A tryptophan on a β-strand is the most distinctive feature of this site, with prolines in the nearby loops and both acidic and basic side chains within reach of a binder. The target was a cyclophilin-like domain-containing protein from bacteria, and the binder was a small helical protein of 82 residues. Everything below, structures and outcomes alike, was computed; nothing was measured at the bench.

Target sequence: MKIQIKAKDAVLTATLSDSEAACDFASLLPLPLTMNDLFRREKYAHLPRAISEGGKRTHTYEVGDIAYWPPGPDVAIFYRHDGQRIPQPGIVVLGRIDSGVDVFDVPGSTSVTIALISGAQGRR

Starting binder sequence: MSERERREAAEELAELARKAIRRMPPEKAADVLERVEEALEGDDPEALRDLLFEIYRDVNGKENKDEEDEEVLEEIREALEQ

Structure prediction before any mutation:
Amino acid sequence: MKIQIKAKDAVLTATLSDSEAACDFASLLPLPLTMNDLFRREKYAHLPRAISEGGKRTHTYEVGDIAYWPPGPDVAIFYRHDGQRIPQPGIVVLGRIDSGVDVFDVPGSTSVTIALISGAQGRR
Amino acid sequence: MSERERREAAEELAELARKAIRRMPPEKAADVLERVEEALEGDDPEALRDLLFEIYRDVNGKENKDEEDEEVLEEIREALEQ
């Protein structure tokens, strides 16, 4: 499943996993978010509701990962690796940016709109 | 770490967490406070550090942070960096 992430100066694509968490995240789209910066490594934003945690849970991440932080409940996009682990309860992997994630390597908040690509996905 | 050292570390981290919880969105504060008290009762400084990270994210995510919010964020950052 492909999604679009539209930022002020760029439009990125990402590939979501097949997990229950990723499917439930997709059900929230389209989603306008103001994403805050955390530790110069990730942008994150509060989701309008908790989603399924059915998926790969991990305490590590890679540059380009899109993940769910259940306590927020938050979506996060990791754009730089700082060598730190994610504490309990960890993150649930939702997907990965296809290319161009470094557009998020800027200070402060970033406004995005996240949407499904090929919008007739519910017909499948 | 000795039992006394674990308890003293947990007490210090819990004090900071209680201070920082006052800056959180109120809908989350009660649940987080309960978990802070549970971790303190268990003399568990590692659990308290994880809770401070959670608190940090929620305070850092506020739209209109004031000076007290920024003070708490700096204190948590220092505690997590050792």

The tryptophan is the target's W69. Around it lay strand residues L38, R41, E42, Y44, H46 and D74, and loop residues F39, P71, G72 and P87 to P89. The binder met them mostly through its third helix. There, F53 packed against L38, F39, W69 and P87, and Y56 covered L38 and F39. R57 lay against L38, Y44 and W69 while forming salt bridges with E42 and D74. N60 hydrogen-bonded to Y44 and to the backbone of D37. From helix 2, K28 reached the backbone of the P71–G72 loop. This was the first working design.

In silico, the F53Y/E54W variant's affinity improved over the working design. Both changes sat on helix 3. Y53 kept all of F53's packing and added a hydrogen bond to the target's R41. At 54, a glutamate that had touched only P71 became a tryptophan packed on W69, P71 and P89, with a hydrogen bond to the backbone of Q88. The added contacts probably helped, but the pair was not separated. Both changes were carried forward.

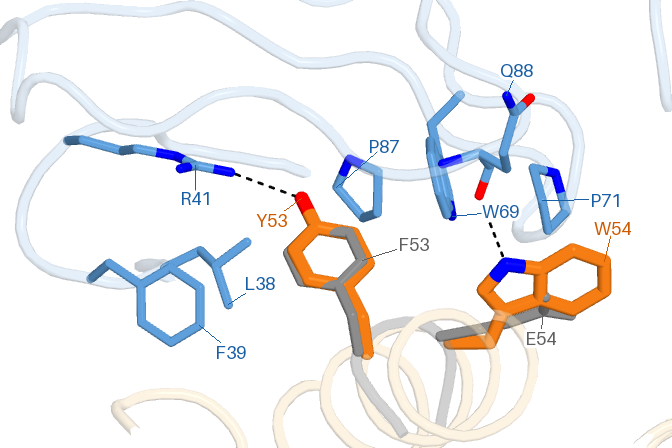
Binder changes F53Y and E54W near target residues L38, F39, R41, W69, P71, P87 and Q88, with the old side chains in gray, the new ones in orange and the target's residues in blue. The close-ups each come from a single predicted structure, whose polar contacts are dashed; the text counts only contacts that most of the models share.

Model output for D50Y/W54I: severely impaired binding to the target. D50, on helix 3, had rested against the target's P87, and W54 had its new contacts with W69, P71, P89 and Q88. The model could not place either replacement reliably. Isoleucine has no side-chain group to hydrogen-bond with Q88, which may have contributed, but the two changes cannot be told apart. The working design stayed as it was.

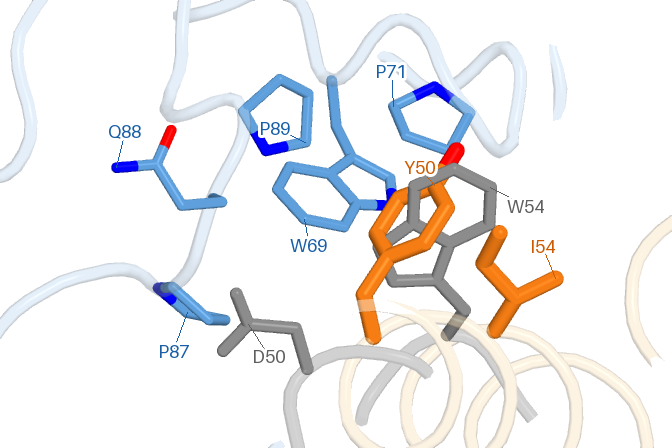
Binder changes D50Y and W54I near target residues W69, P71, P87, Q88 and P89.

Introduced into the working design, K28T/R57F produced a large predicted loss in binding to the target. K28 had hydrogen-bonded to the backbone of G72; R57 had bridged E42 and D74 while packing on L38, Y44 and W69. Neither new side chain settled into a trustworthy position. Phenylalanine could offer packing but no positive charge for the two acids, a likely part of the trouble. The variant was dropped.

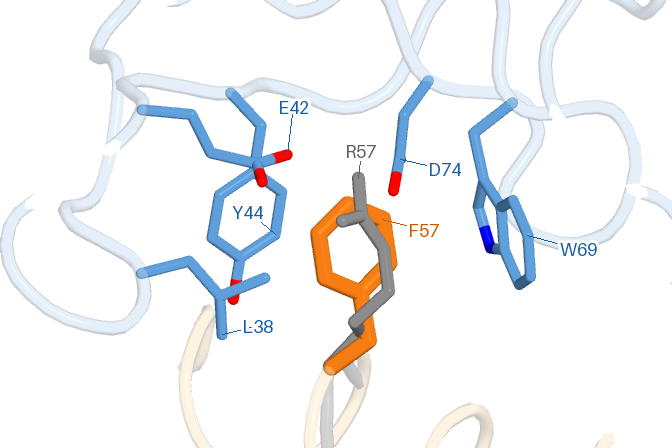
Binder change R57F, with the variant laid onto the earlier design's pose, near target residues L38, E42, Y44, W69 and D74.

Next to the working design, the K28A/W54L variant was predicted to bind the target much worse. A28 no longer held the G72 loop. L54 still packed on W69 and P71 but lost P89 and the hydrogen bond to Q88's backbone. Alanine is too short and nonpolar to replace lysine's polar contact, which may explain some of the loss; the leucine's share is unknown. Neither change was kept.

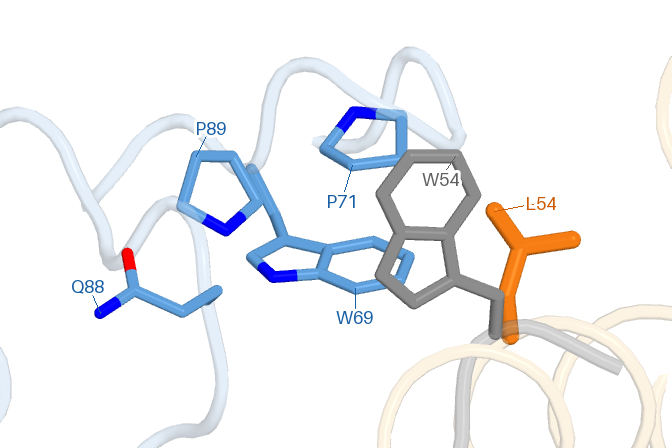
Binder change W54L near target residues W69, P71, Q88 and P89.

LOG variant=R57S outcome: binder likely much looser than the working design. This change stood alone, so the predicted loss belongs to position 57. Serine is small and uncharged, so it could not have replaced arginine's salt bridges to E42 and D74 or its broad packing. The model gave no dependable placement for it. R57 remained.

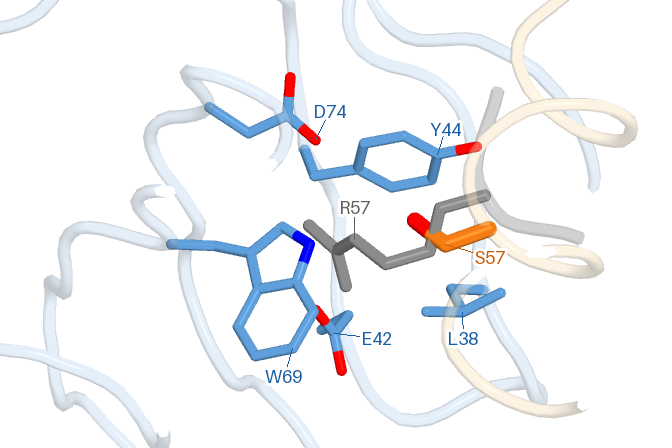
Binder change R57S near target residues L38, E42, Y44, W69 and D74.

In silico, the D58E variant's affinity improved over the working design. D58, one residue further along helix 3, had come only marginally close to the target's H46. E58 formed a hydrogen bond with it. Glutamate keeps the acid but carries it on a longer side chain, and that extra reach is the likely reason. As a single change, D58E earns the credit, and it joined the working design.

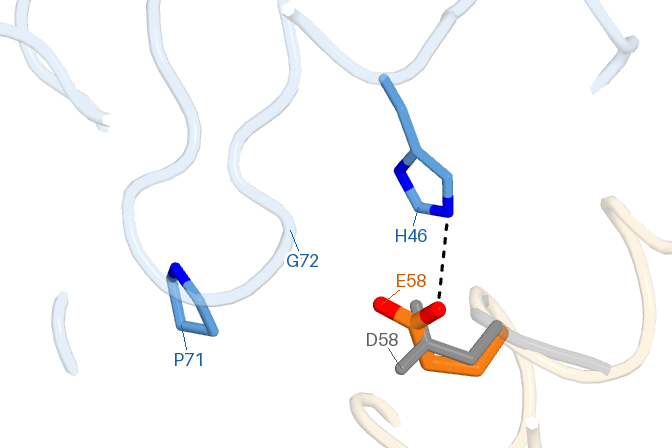
Binder change D58E near target residues H46, P71 and G72.

Model output for K28R/Y53N: severely impaired binding to the target. K28 had held the backbone of G72, and Y53 had packed on L38, F39, W69 and P87 while hydrogen-bonding to R41. Neither replacement was placed with confidence. Asparagine lacks the aromatic ring that covered this greasy patch, a plausible cause, though K28R may also have done harm. The working design was unchanged.

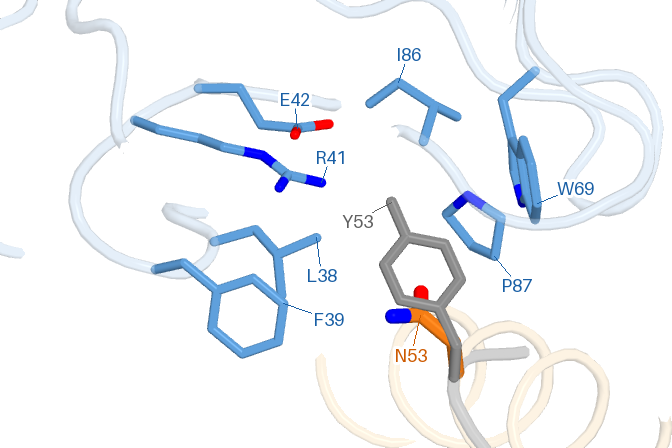
Binder change Y53N near target residues L38, F39, R41, E42, W69, I86 and P87.

Introduced into the working design, R57H/E58V produced a large predicted loss in binding to the target. The first change removed the arginine shared by E42 and D74; the second removed the glutamate bonded to H46. The positions of both new side chains were uncertain. Valine cannot hydrogen-bond through its side chain, and histidine is a weaker, shorter stand-in for arginine's charge. Which mattered more could not be read from the pair, and both were discarded.

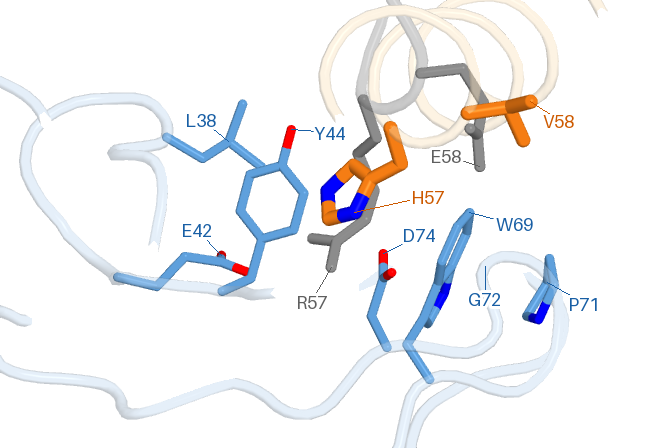
Binder changes R57H and E58V near target residues L38, E42, Y44, W69, P71, G72 and D74.

Next to the working design, the I21L/W54E variant was predicted to bind the target about equally well. Position 21, on helix 1, had no steady contact with the target before or after. E54 kept only the packing on P71, giving up W69, P89 and the hydrogen bond to Q88's backbone. The contacts do not explain why so much could go at so little predicted cost, but they suggest W54 is helpful at most, not essential. The working design kept its tryptophan.

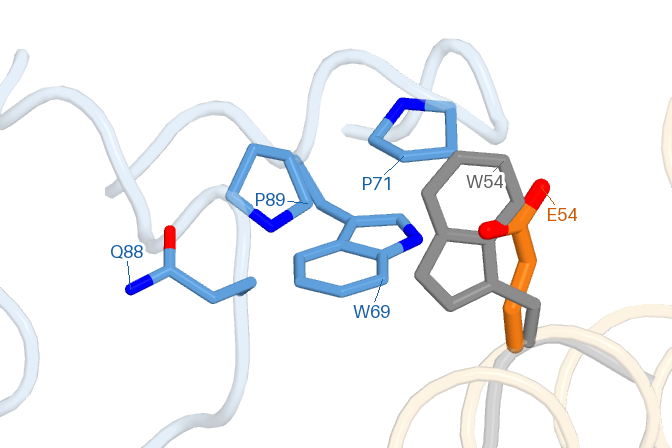
Binder change W54E near target residues W69, P71, Q88 and P89.

LOG variant=R57Y outcome: binder likely much looser than the working design. Again position 57 changed alone. Tyrosine brought an aromatic ring and a hydroxyl in place of arginine's charge, and no reliable pose emerged. With E42 and D74 both acidic, the missing positive charge is the simplest explanation. The arginine stayed.

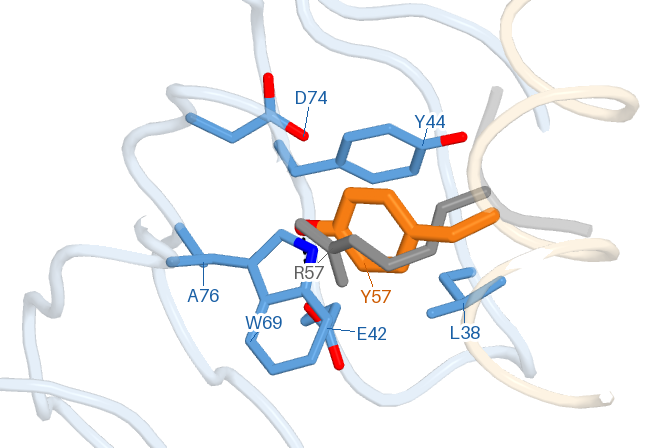
Binder change R57Y near target residues L38, E42, Y44, W69, D74 and A76.

In silico, the K28Y variant's affinity declined sharply relative to the working design. Y28 made only a glancing approach to G72, where K28 had hydrogen-bonded to the backbone. The disturbance spread: W54, itself unaltered, lost its packing on P89 and its bond to Q88's backbone. A bulky ring was apparently a poor substitute for lysine's slim, charged chain. This single change tied the loss to position 28, and K28 was retained.

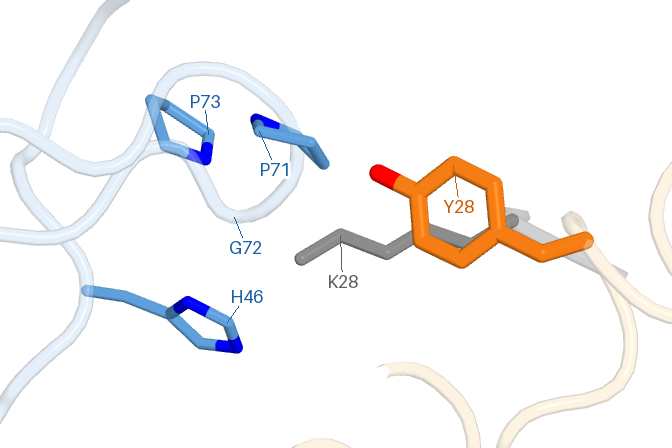
Binder change K28Y near target residues H46, P71, G72 and P73.

Model output for G61A/E78A: improved binding to the target. G61, near the end of helix 3, had hydrogen-bonded to the target's Y44 through its backbone; A61 packed on Y44 instead. Position 78, on helix 4, touched nothing steadily in either form. The alanine's methyl group may have added useful nonpolar contact, though a contribution from E78A cannot be excluded. Both changes entered the working design.

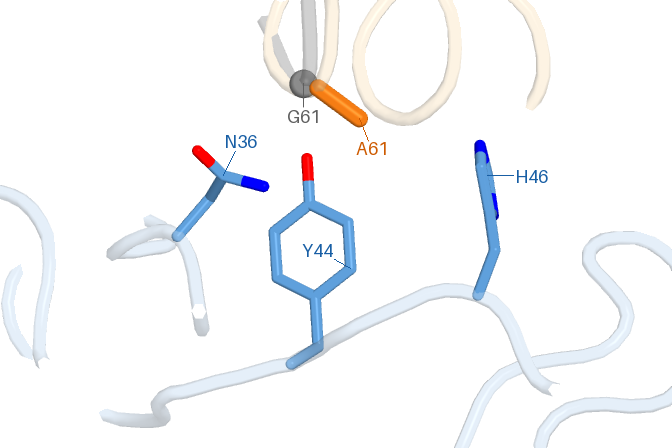
Binder change G61A near target residues N36, Y44 and H46.

Introduced into the working design, Y56A/R57K produced a large predicted loss in binding to the target. Y56 had packed on L38 and F39, beside R57 with its salt bridges and packing. Neither replacement had a dependable pose. Alanine leaves little side chain to cover L38 and F39, a likely weakness. Lysine kept the positive charge, yet it did not rescue the variant; whether it would suffice alongside Y56 remained untested. The variant was set aside.

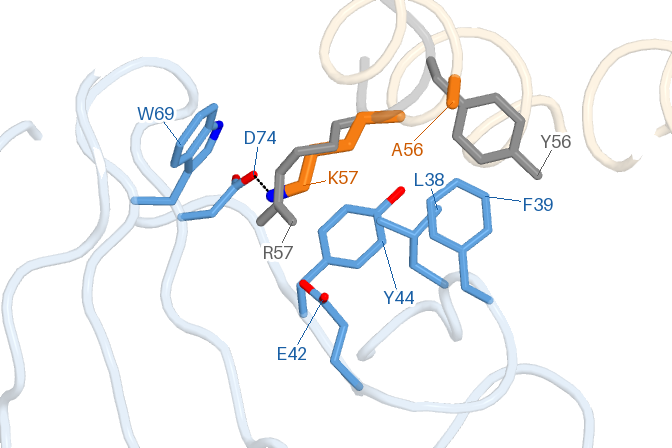
Binder changes Y56A and R57K near target residues L38, F39, E42, Y44, W69 and D74.

Next to the working design, the E58L variant was predicted to bind the target much worse. L58 had no lasting contact with the target, so the hydrogen bond to H46 was gone. W54 also lost P89 and the backbone of Q88. Leucine is similar in size to glutamate but nonpolar, so lost polarity is the probable cause. E58 was left in place.

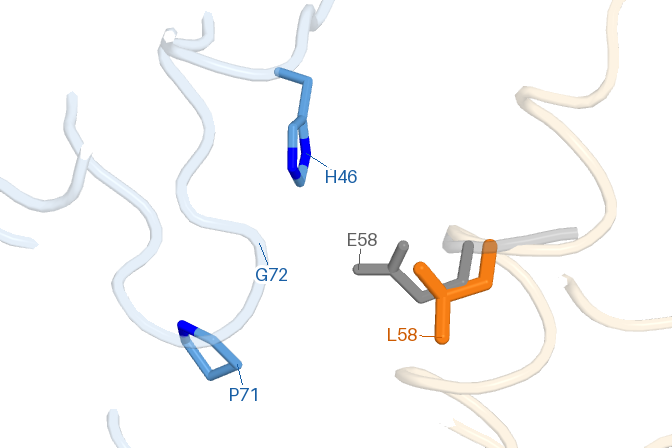
Binder change E58L near target residues H46, P71 and G72.

LOG variant=Y53W/R77E outcome: binder likely much looser than the working design. W53 still packed on L38 and F39 but lost W69, P87 and the hydrogen bond to R41. On helix 4, R77 had packed on F39, whereas E77 hardly met it. Contacts from W54 to P89 and from E58 to H46 disappeared too. Tryptophan's greater bulk may have fitted poorly, but the pair leaves the blame shared. Neither change was adopted.

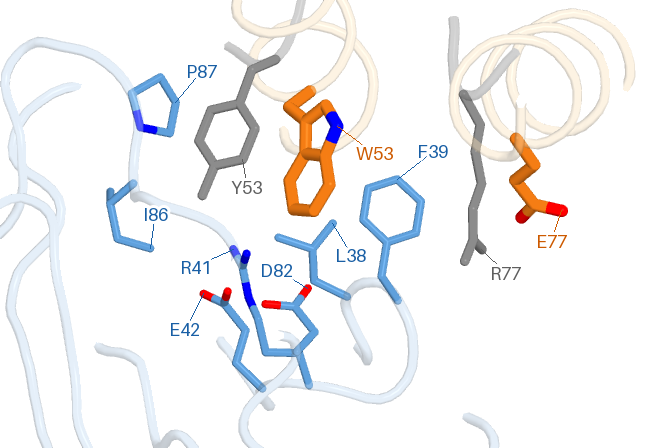
Binder changes Y53W and R77E near target residues L38, F39, R41, E42, D82, I86 and P87.

In silico, the E27G variant's affinity was on par with the working design. E27 sat on helix 2 beside the important K28, but neither it nor G27 had a steady contact with the target. That absence probably explains the flat result. The working design carried on with E27.

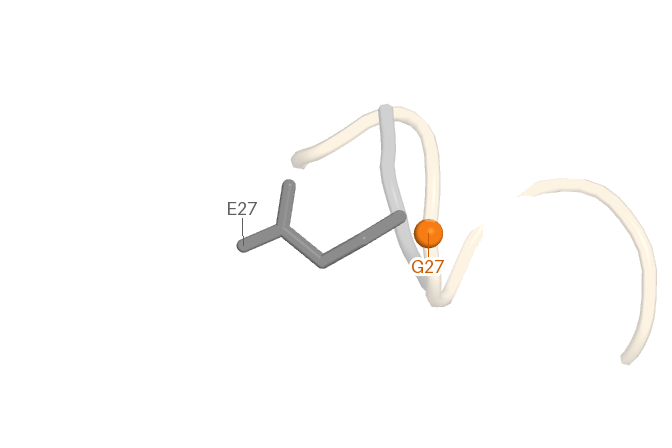
Binder change E27G, with no target residue close enough to be drawn.

Model output for D50W/R57I: severely impaired binding to the target. D50 had packed on P87, and R57 had made its usual salt bridges and packing. Neither new side chain could be positioned confidently. Isoleucine has no charge to offer E42 and D74, which probably weighed heavily; the effect of D50W stayed hidden behind it. The working design stood.

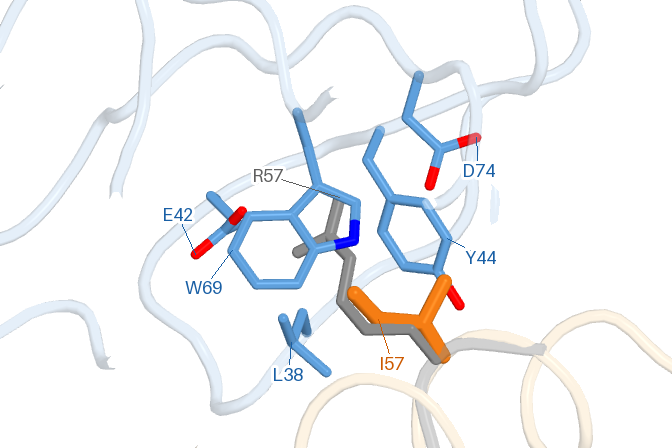
Binder change R57I near target residues L38, E42, Y44, W69 and D74.

The overall best was therefore the working design carrying F53Y, E54W, D58E, G61A and E78A, predicted to bind far better than the starting binder.

Final binder sequence: MSERERREAAEELAELARKAIRRMPPEKAADVLERVEEALEGDDPEALRDLLYWIYREVNAKENKDEEDEEVLEEIRAALEQ

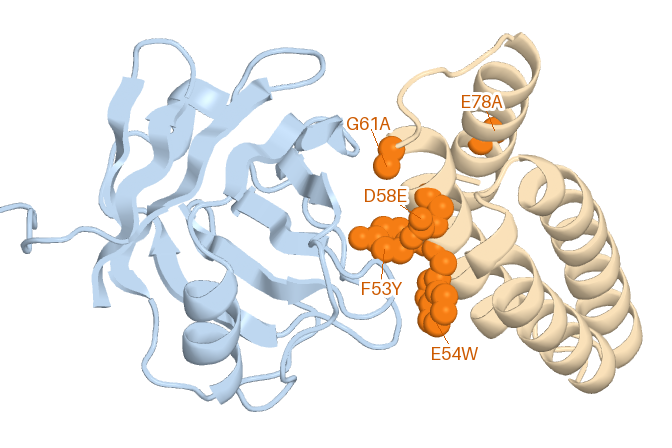
The whole final complex, with the target in pale blue, the binder in pale orange and the side chains that differ from the start as orange spheres.

What the predictions favor for this target is a helix that combines aromatic packing with well-placed charge. Position 57 carries the clearest demand: arginine, lying on L38, Y44 and W69 and bridging E42 and D74. Serine and tyrosine each failed there alone, and phenylalanine, histidine, isoleucine and lysine failed in company. Position 28 favors lysine, to hold the backbone of G72. Tyrosine alone was far worse, while threonine, alanine and arginine were tested only alongside other changes.

Position 58 wants an acid long enough to reach H46: glutamate improved on aspartate, and leucine was much worse. Position 53 appears to suit an aromatic residue of moderate size, with tyrosine also able to bond to R41; the evidence against asparagine and tryptophan comes from paired changes. Y56 likewise seems worth keeping over L38 and F39, though it was never tested alone. At 54, tryptophan gains contacts, yet glutamate performed about as well, so this position is more forgiving. Alanine at 61 is favored beside Y44, with the doubt that E78A came with it.

The things to avoid are removing the charge at 57, putting a bulky ring at 28 and placing a greasy side chain opposite H46. Large aromatics at 50 have no support so far, but their effect was never isolated. Positions without target contact, such as 27, look freer to vary.